Our target is a thioesterase from Pseudomonadota, perhaps one domain of a longer protein. Enzymes of this family cut thioester bonds.

The target's sequence: MGHMNVMYYINFFDQASCHALSACGYKWTEMGDQNMGFADVKHTVEYKGEQKVGSPIVVESCVTRRGRTSLTLKHRMTNAETGELAATMEVITIHFDLAARKPVPLREDTIELIDSLLVENPED

Where does a binder sit on it? The site joins two surfaces. One is helical, with N11, F12, Q15, A16, H19, A20 and A23, and S116 and L117 further along the chain. The other is a strand running I57, V58, V59, E60, S61, with R76 and T78 on a neighboring strand and loop residues such as P56 and A80 at the edge. Much of this is hydrophobic, but E60 is acidic and R76 is basic.

The binder is a minibinder of 67 residues.

The starting design: MKSEKLIILAVFDEDGSPGKFNLNIAIFFEESDPEKRVEKAEKIALRVVKKRYPKVKKVKIEEDELQ

In silico complex, binder last:
């Protein structure tokens, strides 16, 4: 009673991924218009502590690896009132041509933005 | 839940120069007053950034609209 269930955590992480990709230059509406997208191929979630529904939640996001067609994102969720670590999530996602149904390279014009969020060892 | 997400695109050092890092954060909380949402988000964001980068004096906030 009164604590966030896993669907809250996943919803916040999903929204954080969208914002992180947008910060990397991949706005969701533009990708849809071009029949492009990102396909998540792996999620690794660690639940560290229960949080009360309504708590102010912060999700910090970074890129931990940039490949030719892929990004690895790392999300760290904390309670902004208590400072408690609530959960972490690592995402491996692939830049994808939805019409051809295959991976495609990350756009050259997004590399600087992606690298602005790149942190090789985020646990520190 | 009627929370807002904010992305920090630029951070400034204590001397007012742009910082050497960008931090992507999303902040989820309930507040229906648009002006109070921005104020609350700035307070939370600054606290989070200062924990990692104690010399930062202010942050630039961009509020995303809900879809």
């Amino acid at each position: 009673m009164g604590h966030m269930n896993v669907m809250y955590y996943i919803n916040f992480f999903d929204q954080a991924s969208c914002h992180a990709l947008s910060a990397c230059g991949y706005k969701w509406t533009e990708m849809g218009d071009q029949n492009m997208g990102f396909a998540d191929v792996k999620h690794t979630v660690e639940y560290k502590g229960e949080q009360k529904v309504g708590s102010p939640i912060v999700v910090e996001s970074c890129v931990t690896r940039r490949g030719r067609t892929s990004l690895t994102l790392k999300h760290r969720m904390t309670n902004a009132e208590t400072g408690e670590l609530a959960a972490t999530m690592e995402v491996i996602t692939i830049h994808f041509d939805l019409a051809a149904r295959k991976p495609v390279p990350l756009r050259e014009d997004t590399i600087e933005l992606i690298d602005s969020l790149l942190v090789e060892n985020p646990e520190d | 839940m009627k929370s807002e997400k904010l992305i920090i695109l630029a951070v400034f050092d204590e001397d007012g120069s742009p910082g050497k890092f960008n931090l992507n954060i999303a902040i989820f909380f309930e507040e229906s007053d648009p002006e109070k949402r921005v104020e609350k988000a700035e307070k939370i964001a600054l606290r989070v950034v200062k924990k990692r980068y104690p010399k930062v004096k202010k942050v630039k906030i961009e509020e995303d609209e809900l879809q």

Its strand 2 lies along the target's strand: binder N24, A26 and F28 make backbone hydrogen bonds with S61, V59 and I57. The F28 side chain reaches F12, Q15, I57 and V59. From helix 1, V48 touches V58, I44 touches A80, and R52 forms a salt bridge with E60. Structures and outcomes alike are computed, from a model's scoring of predicted interfaces, and nothing here has been measured. The baseline is the best design so far, and each trial is compared with it.

Trial 1: would F29L on strand 2, together with I44V on helix 1, help or hurt the interaction with the target?

Prediction: Neither, really; the baseline stays as it was. L29 still touches P56, and V44 still touches A80. Both substitutions keep a hydrophobic side chain, which may be why so little changes. I27 does lose its contact with V58, while E30 gains one with G54.

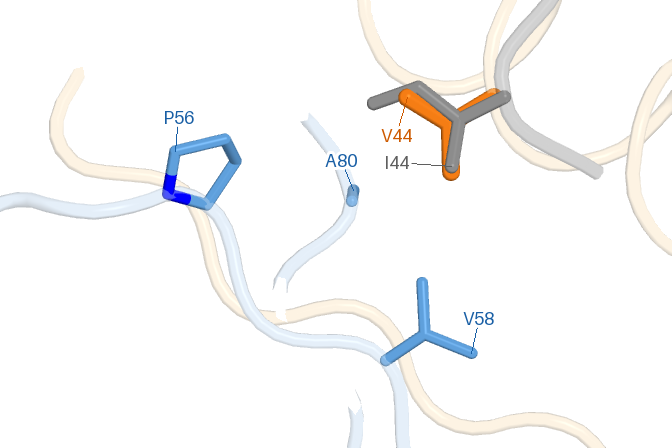
I44V near target P56, V58 and A80, with the old side chain gray, the new one orange and the target blue. Here and below, any dashes link polar atoms that lie close in one sampled model; the description keeps to bonds found in a majority of the models.

Trial 2: how do we rate F28R plus F29Y, neighbors on strand 2, as positive, negative or null for affinity?

Prediction: Negative, most likely, and by a large margin, so neither is kept. In the baseline, F28 sits among F12, Q15, I57 and V59, and F29 touches P56. The model finds no placement it trusts for the variant. Perhaps the charge of arginine suits those hydrophobic neighbors poorly, though the pair can't be separated.

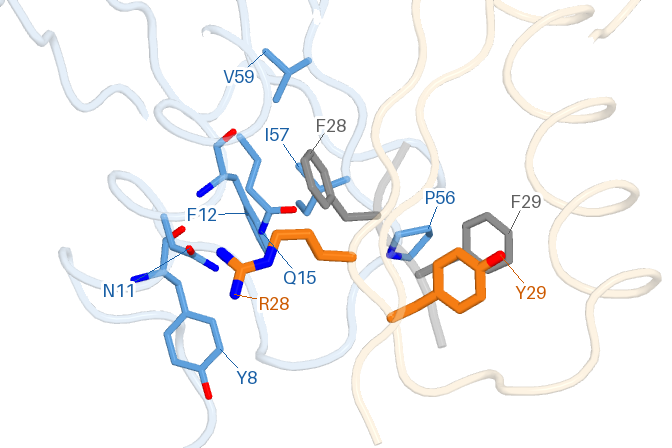
F28R and F29Y laid onto the earlier design's pose, near target F12, Q15, P56, I57 and V59.

Trial 3: is the set M1H, A26V and F28L harmful or helpful to the complex with the target?

Prediction: Harmful, and severely; the baseline is unchanged. M1 has no steady contact to lose. A26 offers its backbone to V59, and F28 fills the place we have just seen. The variant's pose is too uncertain to read. Leucine is hydrophobic but not aromatic, and that may matter at 28, although A26V could share the blame.

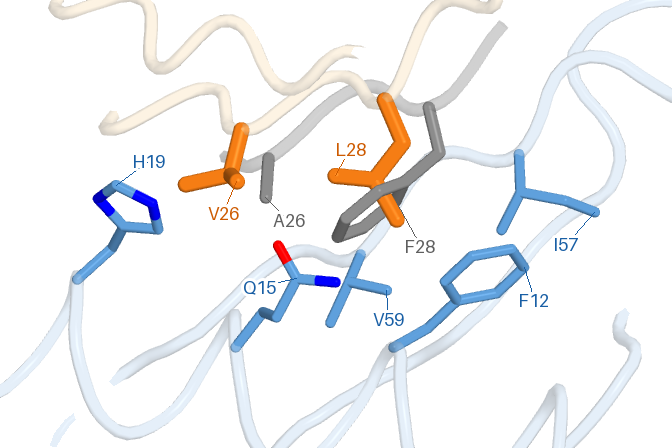
A26V and F28L laid onto the earlier design's pose, near target F12, Q15, H19, I57 and V59.

Trial 4: what happens to binding if we go with L23I and F28M on strand 2 and R52K on helix 1?

Prediction: Binding gets much weaker, and the baseline holds. L23 only grazes E60, whereas R52 pairs with it through a salt bridge. Lysine keeps the positive charge at 52. Methionine keeps position 28 hydrophobic but loses the aromatic ring, a possible cause. With no dependable pose, we can't assign the loss to one substitution.

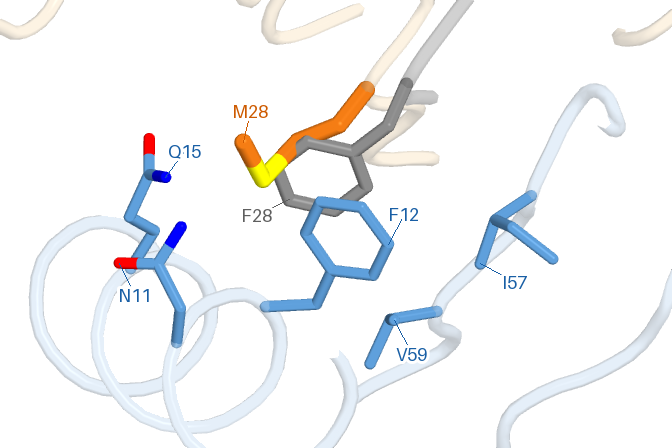
F28M laid onto the earlier design's pose, near target N11, F12, Q15, I57 and V59.

Trial 5: tell me, what do A26L and I27A on strand 2, with V48S on helix 1, do to affinity for the target?

Prediction: They lower it, by a lot, and none is carried forward. I27 and V48 both touch V58 in the baseline. Alanine and serine are smaller than the residues they replace, so hydrophobic contact there may be lost. Again the model offers no reliable pose, and A26L changes a third position at once.

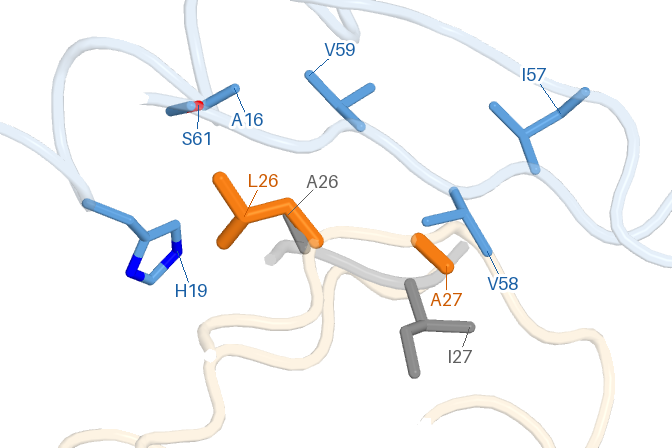
A26L and I27A laid onto the earlier design's pose, near target A16, H19, V58, V59 and S61.

Trial 6: if the variant with L23R and A26T, both on strand 2, were made, would it lose grip on the target?

Prediction: No, its grip would tighten. Both substitutions join the baseline. R23 now touches E60 and V119 and forms a salt bridge with E60, as opposite charges can. T26 reaches A16 and keeps the backbone bond to V59. N24 shifts from S61 toward A20. The two changes arrive together, so neither gets sole credit.

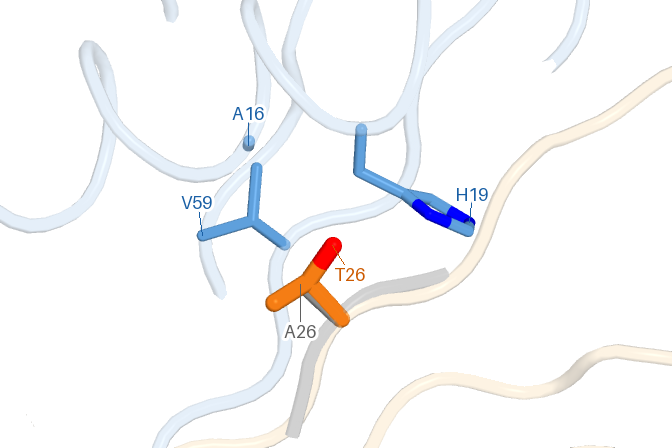
A26T near target A16, H19 and V59.

Trial 7: would I7N on strand 1 with N22W on strand 2 help or hurt the interaction with the target?

Prediction: Neither, really, so the baseline stands. I7 gives up its contact with H19 for a slight brush by N7. W22, for all its size, only grazes S116 and L117, where N22 had touched L117 and V119. Meanwhile N24 gains a hydrogen bond to H19 and contact with S61. Losses and gains may roughly cancel.

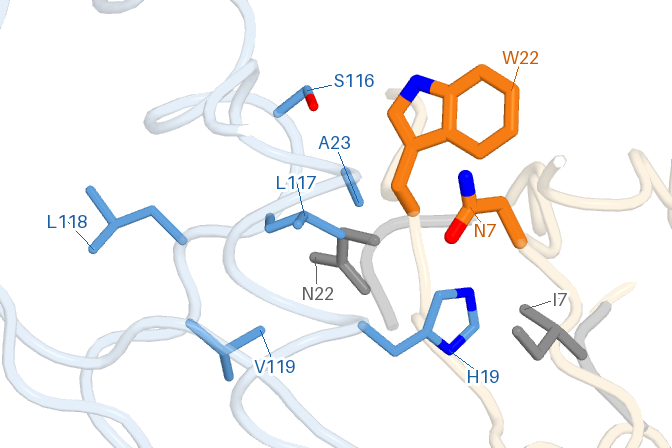
I7N and N22W near target H19, A23, S116, L117 and V119.

Trial 8: how do we rate R23F and F28L on strand 2, plus L66M in the C-terminal loop?

Prediction: Negative, most likely, and strongly so; all three are dropped. R23 had its salt bridge with E60, F28 its four neighbors, and L66 a contact with Q15. The variant has no pose worth interpreting. Phenylalanine carries no charge to pair with E60, one plausible cost among three changes.

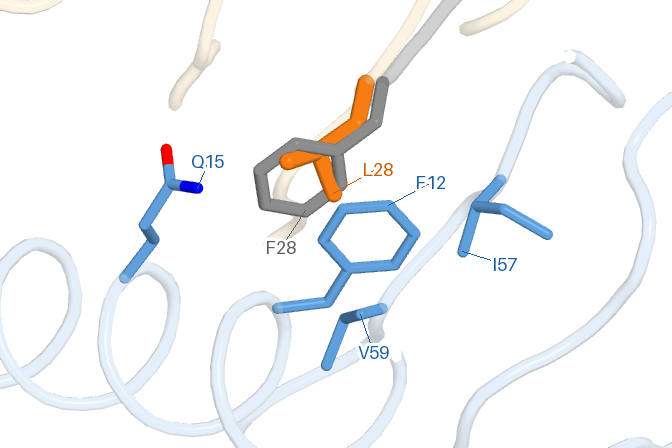
F28L near target F12, Q15, I57 and V59.

Trial 9: is I8V on strand 1, with T26R and F28N on strand 2, harmful or helpful to the complex?

Prediction: Harmful, by a wide margin, and the baseline remains. I8 only skims H19, so more is at stake at T26, beside A16, and at F28. Asparagine is smaller than phenylalanine and polar, which may suit F12, I57 and V59 badly. T26R could contribute too, and the model settles on no clear arrangement.

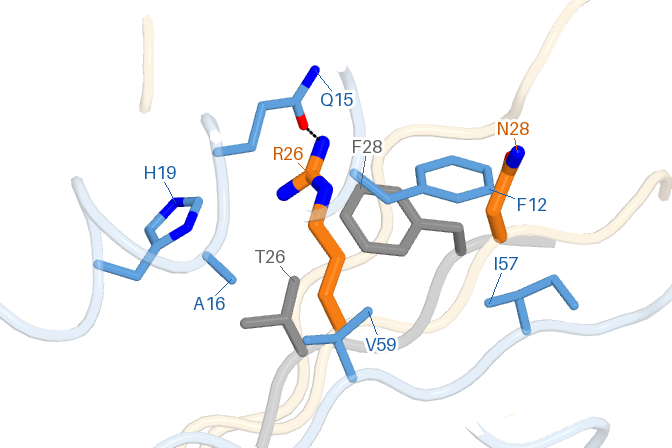
T26R and F28N near target F12, Q15, A16, H19, I57 and V59.

Trial 10: what happens to binding if we go with N24L and I25T, side by side on strand 2?

Prediction: Binding gets weaker, and the baseline keeps N24 and I25. Yet L24 still touches H19 and A20 and keeps its backbone bond to S61, and T25 grazes V58, V59 and E60 just as I25 did. The one listed loss is T26's contact with A16. The contacts don't really explain this result.

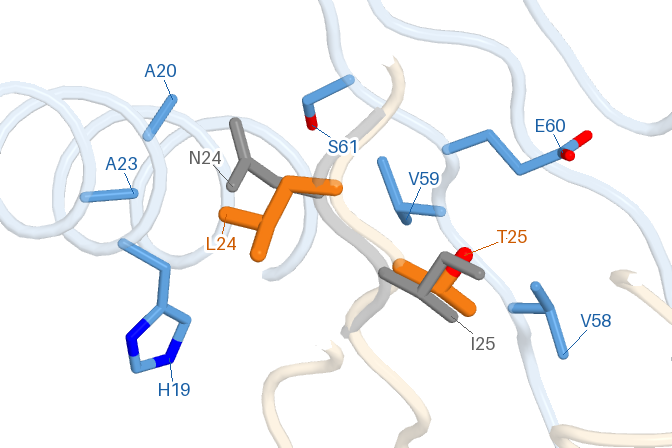
N24L and I25T near target H19, A20, V58, V59, E60 and S61.

Trial 11: what do I25F on strand 2, E30H in the loop after it and V48I on helix 1 do to affinity?

Prediction: They leave it about unchanged, and the baseline stays. F25 makes firmer contact with E60, and I48 touches A80 as well as V58. H30 loses a faint contact with G54, and N24 loses A20. R52 now lies close to R76, a like charge, which may offset some of the gains.

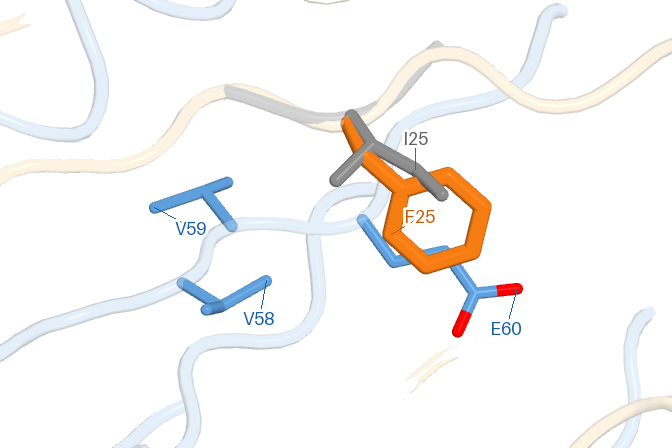
I25F near target V58, V59 and E60.

Trial 12: if the variant with R23S and N24K on strand 2 and R52S on helix 1 were made, would it lose grip on the target?

Prediction: Yes, its grip would loosen greatly, so the baseline is kept. S23 still hydrogen-bonds to E60, but S52 has no steady contact, and both salt bridges with E60 are gone. K24 trades H19 and A20 for A23. Removing two positive charges near E60 is a likely cost, though N24K confuses the picture.

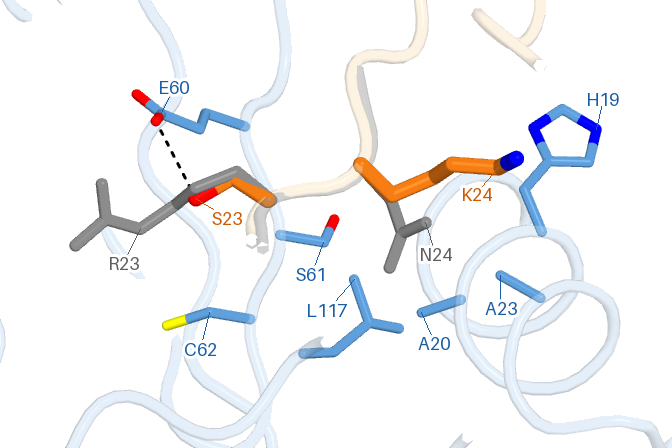
R23S and N24K near target H19, A20, A23, E60 and S61.

Trial 13: would N24R and F28A, both on strand 2, help or hurt the interaction with the target?

Prediction: Hurt, and badly; the baseline is untouched. A28 keeps its backbone bond to I57 and a contact with F12, but loses side-chain contact with Q15, I57 and V59. Alanine is probably too small to fill that space. R24 also moves from H19 and A20 to A23, so the loss may be shared.

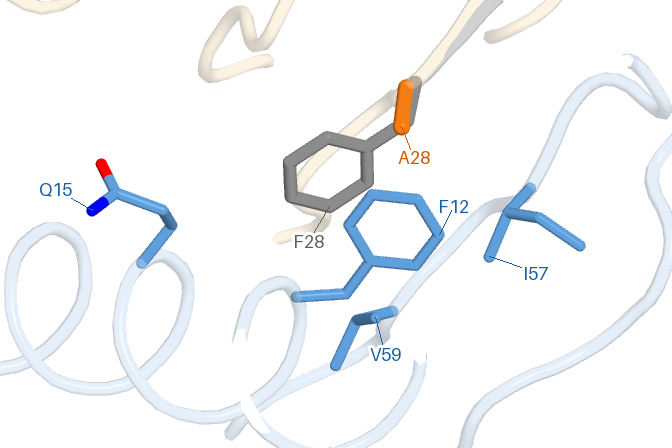
F28A near target F12, Q15, I57 and V59.

Trial 14: how do we rate R23L on strand 2 with L66K in the C-terminal loop?

Prediction: Negative, most likely, and plainly so, though short of the worst losses. Neither is kept. L23 still touches E60 but loses V119 and the salt bridge, since leucine has no charge. K66 loses L66's contact with Q15. Either change could account for the drop.

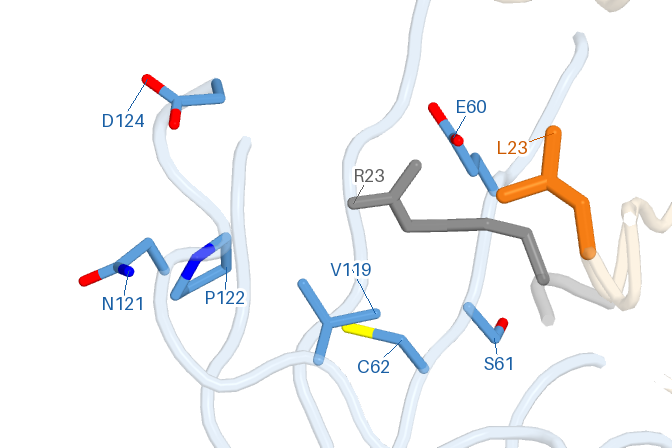
R23L near target E60, S61, V119 and D124.

Trial 15: is the set N22D, F28D and R47K harmful or helpful to the complex?

Prediction: Harmful, again severely, and the baseline stands. N22 touches L117 and V119, and R47's side chain hydrogen-bonds to the backbone of A80. At 28, aspartate puts a negative charge where an aromatic ring met F12, I57 and V59, a probable problem. No trustworthy pose shows what the other two do.

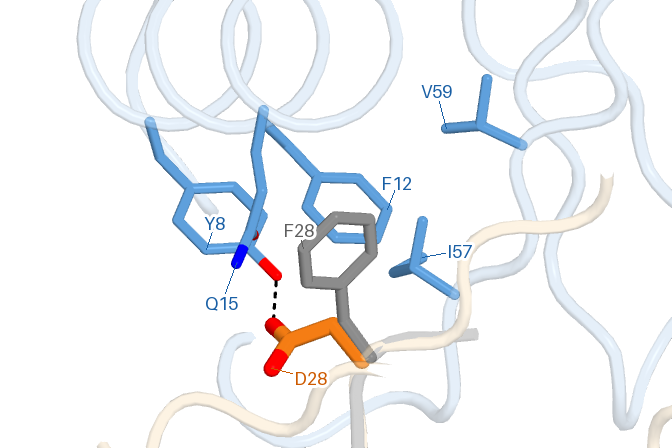
F28D near target Y8, F12, Q15, I57 and V59.

Trial 16: what happens to binding if we go with S3M in the N-terminal loop and N24I and I27V on strand 2?

Prediction: It improves, and all three enter the baseline. M3 makes firm contact with F12, where S3 only grazed it. I24 keeps H19, A20 and the backbone bond to S61, and adds side-chain contact with A23, S61 and L117. V27 still touches V58. Added hydrophobic contact may be the reason, but no single substitution is isolated.

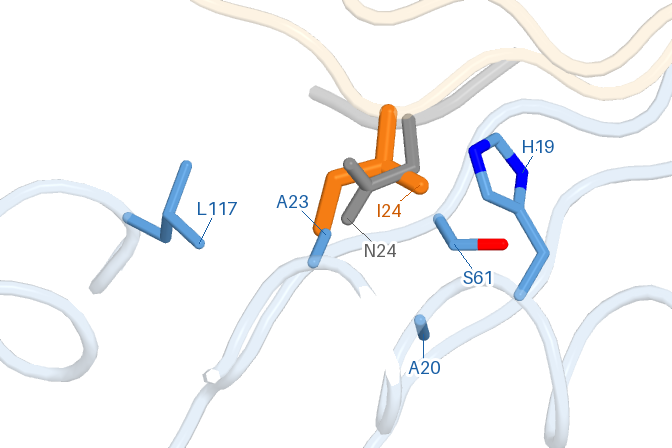
N24I near target H19, A20, A23, S61 and L117.

Trial 17: what do I24E and I25M on strand 2, with V48K on helix 1, do to affinity for the target?

Prediction: They lower it sharply, and the baseline stays put. K48 gains a salt bridge with E60 and a hydrogen bond to T78, and M25 touches V58 and E60. But E24 loses A20, S61 and L117, and R23 loses its salt bridge. A charged glutamate among largely hydrophobic neighbors is one likely cost.

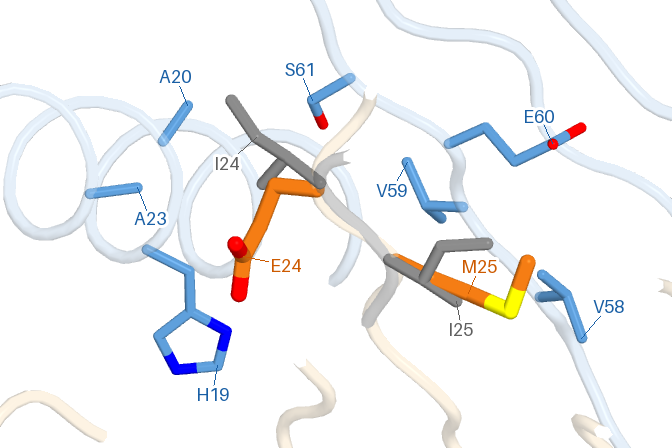
I24E and I25M near target H19, A20, A23, V58, E60 and S61.

Trial 18: if the variant with I25A on strand 2, I44L on helix 1 and E65Y in the C-terminal loop were made, would it lose grip on the target?

Prediction: No, its grip would tighten, and all three join the baseline. A25 touches E60, L44 reaches A80 as well as P56, and Y65 gives up a salt bridge with the target's K27 for contact with H19. R23 loses E60 here, so not everything is gain. Tyrosine's aromatic ring may suit H19, but the three come together.

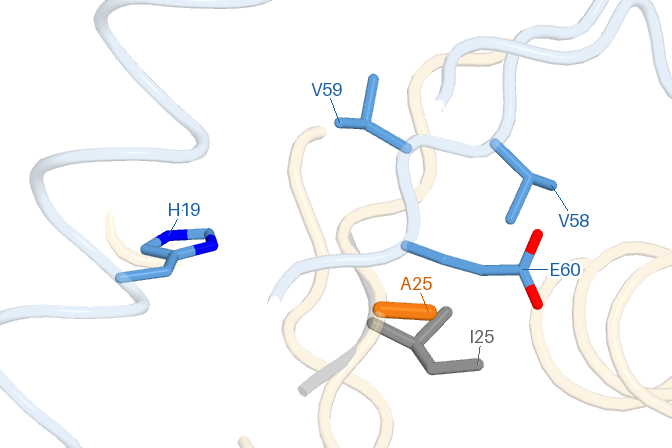
I25A near target H19, V58, V59 and E60.

Trial 19: would E4A in the N-terminal loop, I7V on strand 1 and V49T on helix 1 help or hurt the interaction?

Prediction: Hurt, to a plain degree, so the baseline keeps E4, I7 and V49. Position 4 has no steady contact either way. V7 swaps Q15 for H19, and T49 only grazes E60. K5 gains contacts with Q15 and H19, but R52 loses its salt bridge with E60, a loss of charge pairing that may outweigh them.

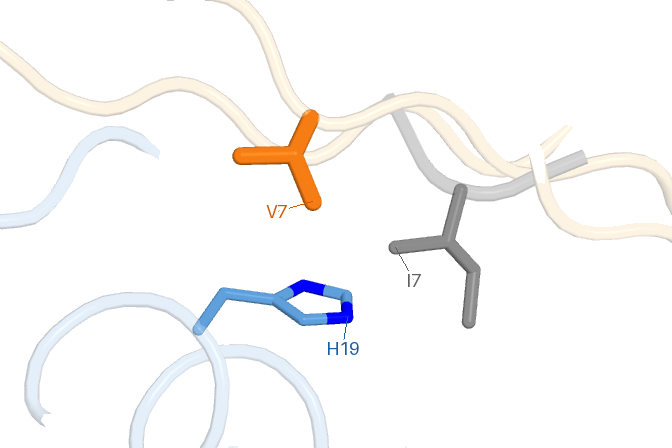
I7V near target H19, with the old binder laid onto the new pose.

So the overall best is the baseline formed in trial 18. It carries S3M, L23R, N24I, I25A, A26T, I27V, I44L and E65Y, and it is predicted to be far better than the start.

The final design: MKMEKLIILAVFDEDGSPGKFNRIATVFFEESDPEKRVEKAEKLALRVVKKRYPKVKKVKIEEDYLQ

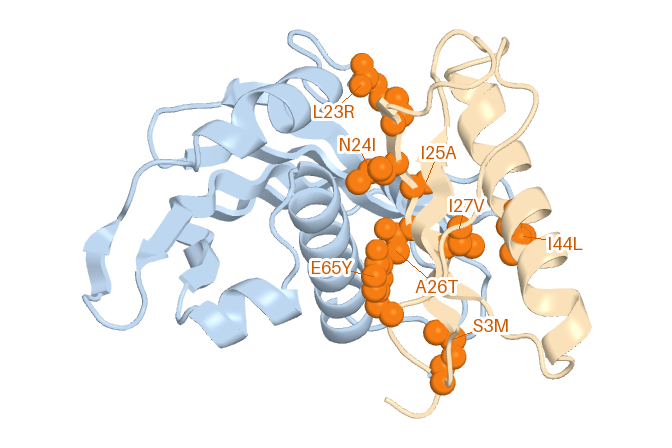
The whole final complex, target pale blue and binder pale orange, with the changed side chains as orange spheres.

What, then, does this target want from a binder? The predictions favor an aromatic residue at 28, against F12, Q15, I57 and V59. Arginine, leucine, methionine, asparagine, alanine and aspartate all fare far worse there, though always with other substitutions. Beside it, they favor strand 2 keeping its backbone bonds to I57, V59 and S61.

At 24, isoleucine belongs to an improved set, while lysine, arginine and glutamate appear only in much weaker ones. Leucine also appears in a weaker set, so being hydrophobic is no guarantee. At 26, threonine looks favorable, and valine, leucine and arginine doubtful. At 27 and 48, modest hydrophobic side chains suit V58; alanine at 27, and serine or lysine at 48, come with large losses. At 44, valine, isoleucine and leucine all seem workable near P56 and A80.

Near E60, the predictions favor arginine at 52 and at 23, where in the final model it reaches V119 and the backbone of S116 instead. An aromatic residue at 65 may help against H19. Above all, avoid placing charge against the hydrophobic parts of the site or shrinking the side chains that fill them.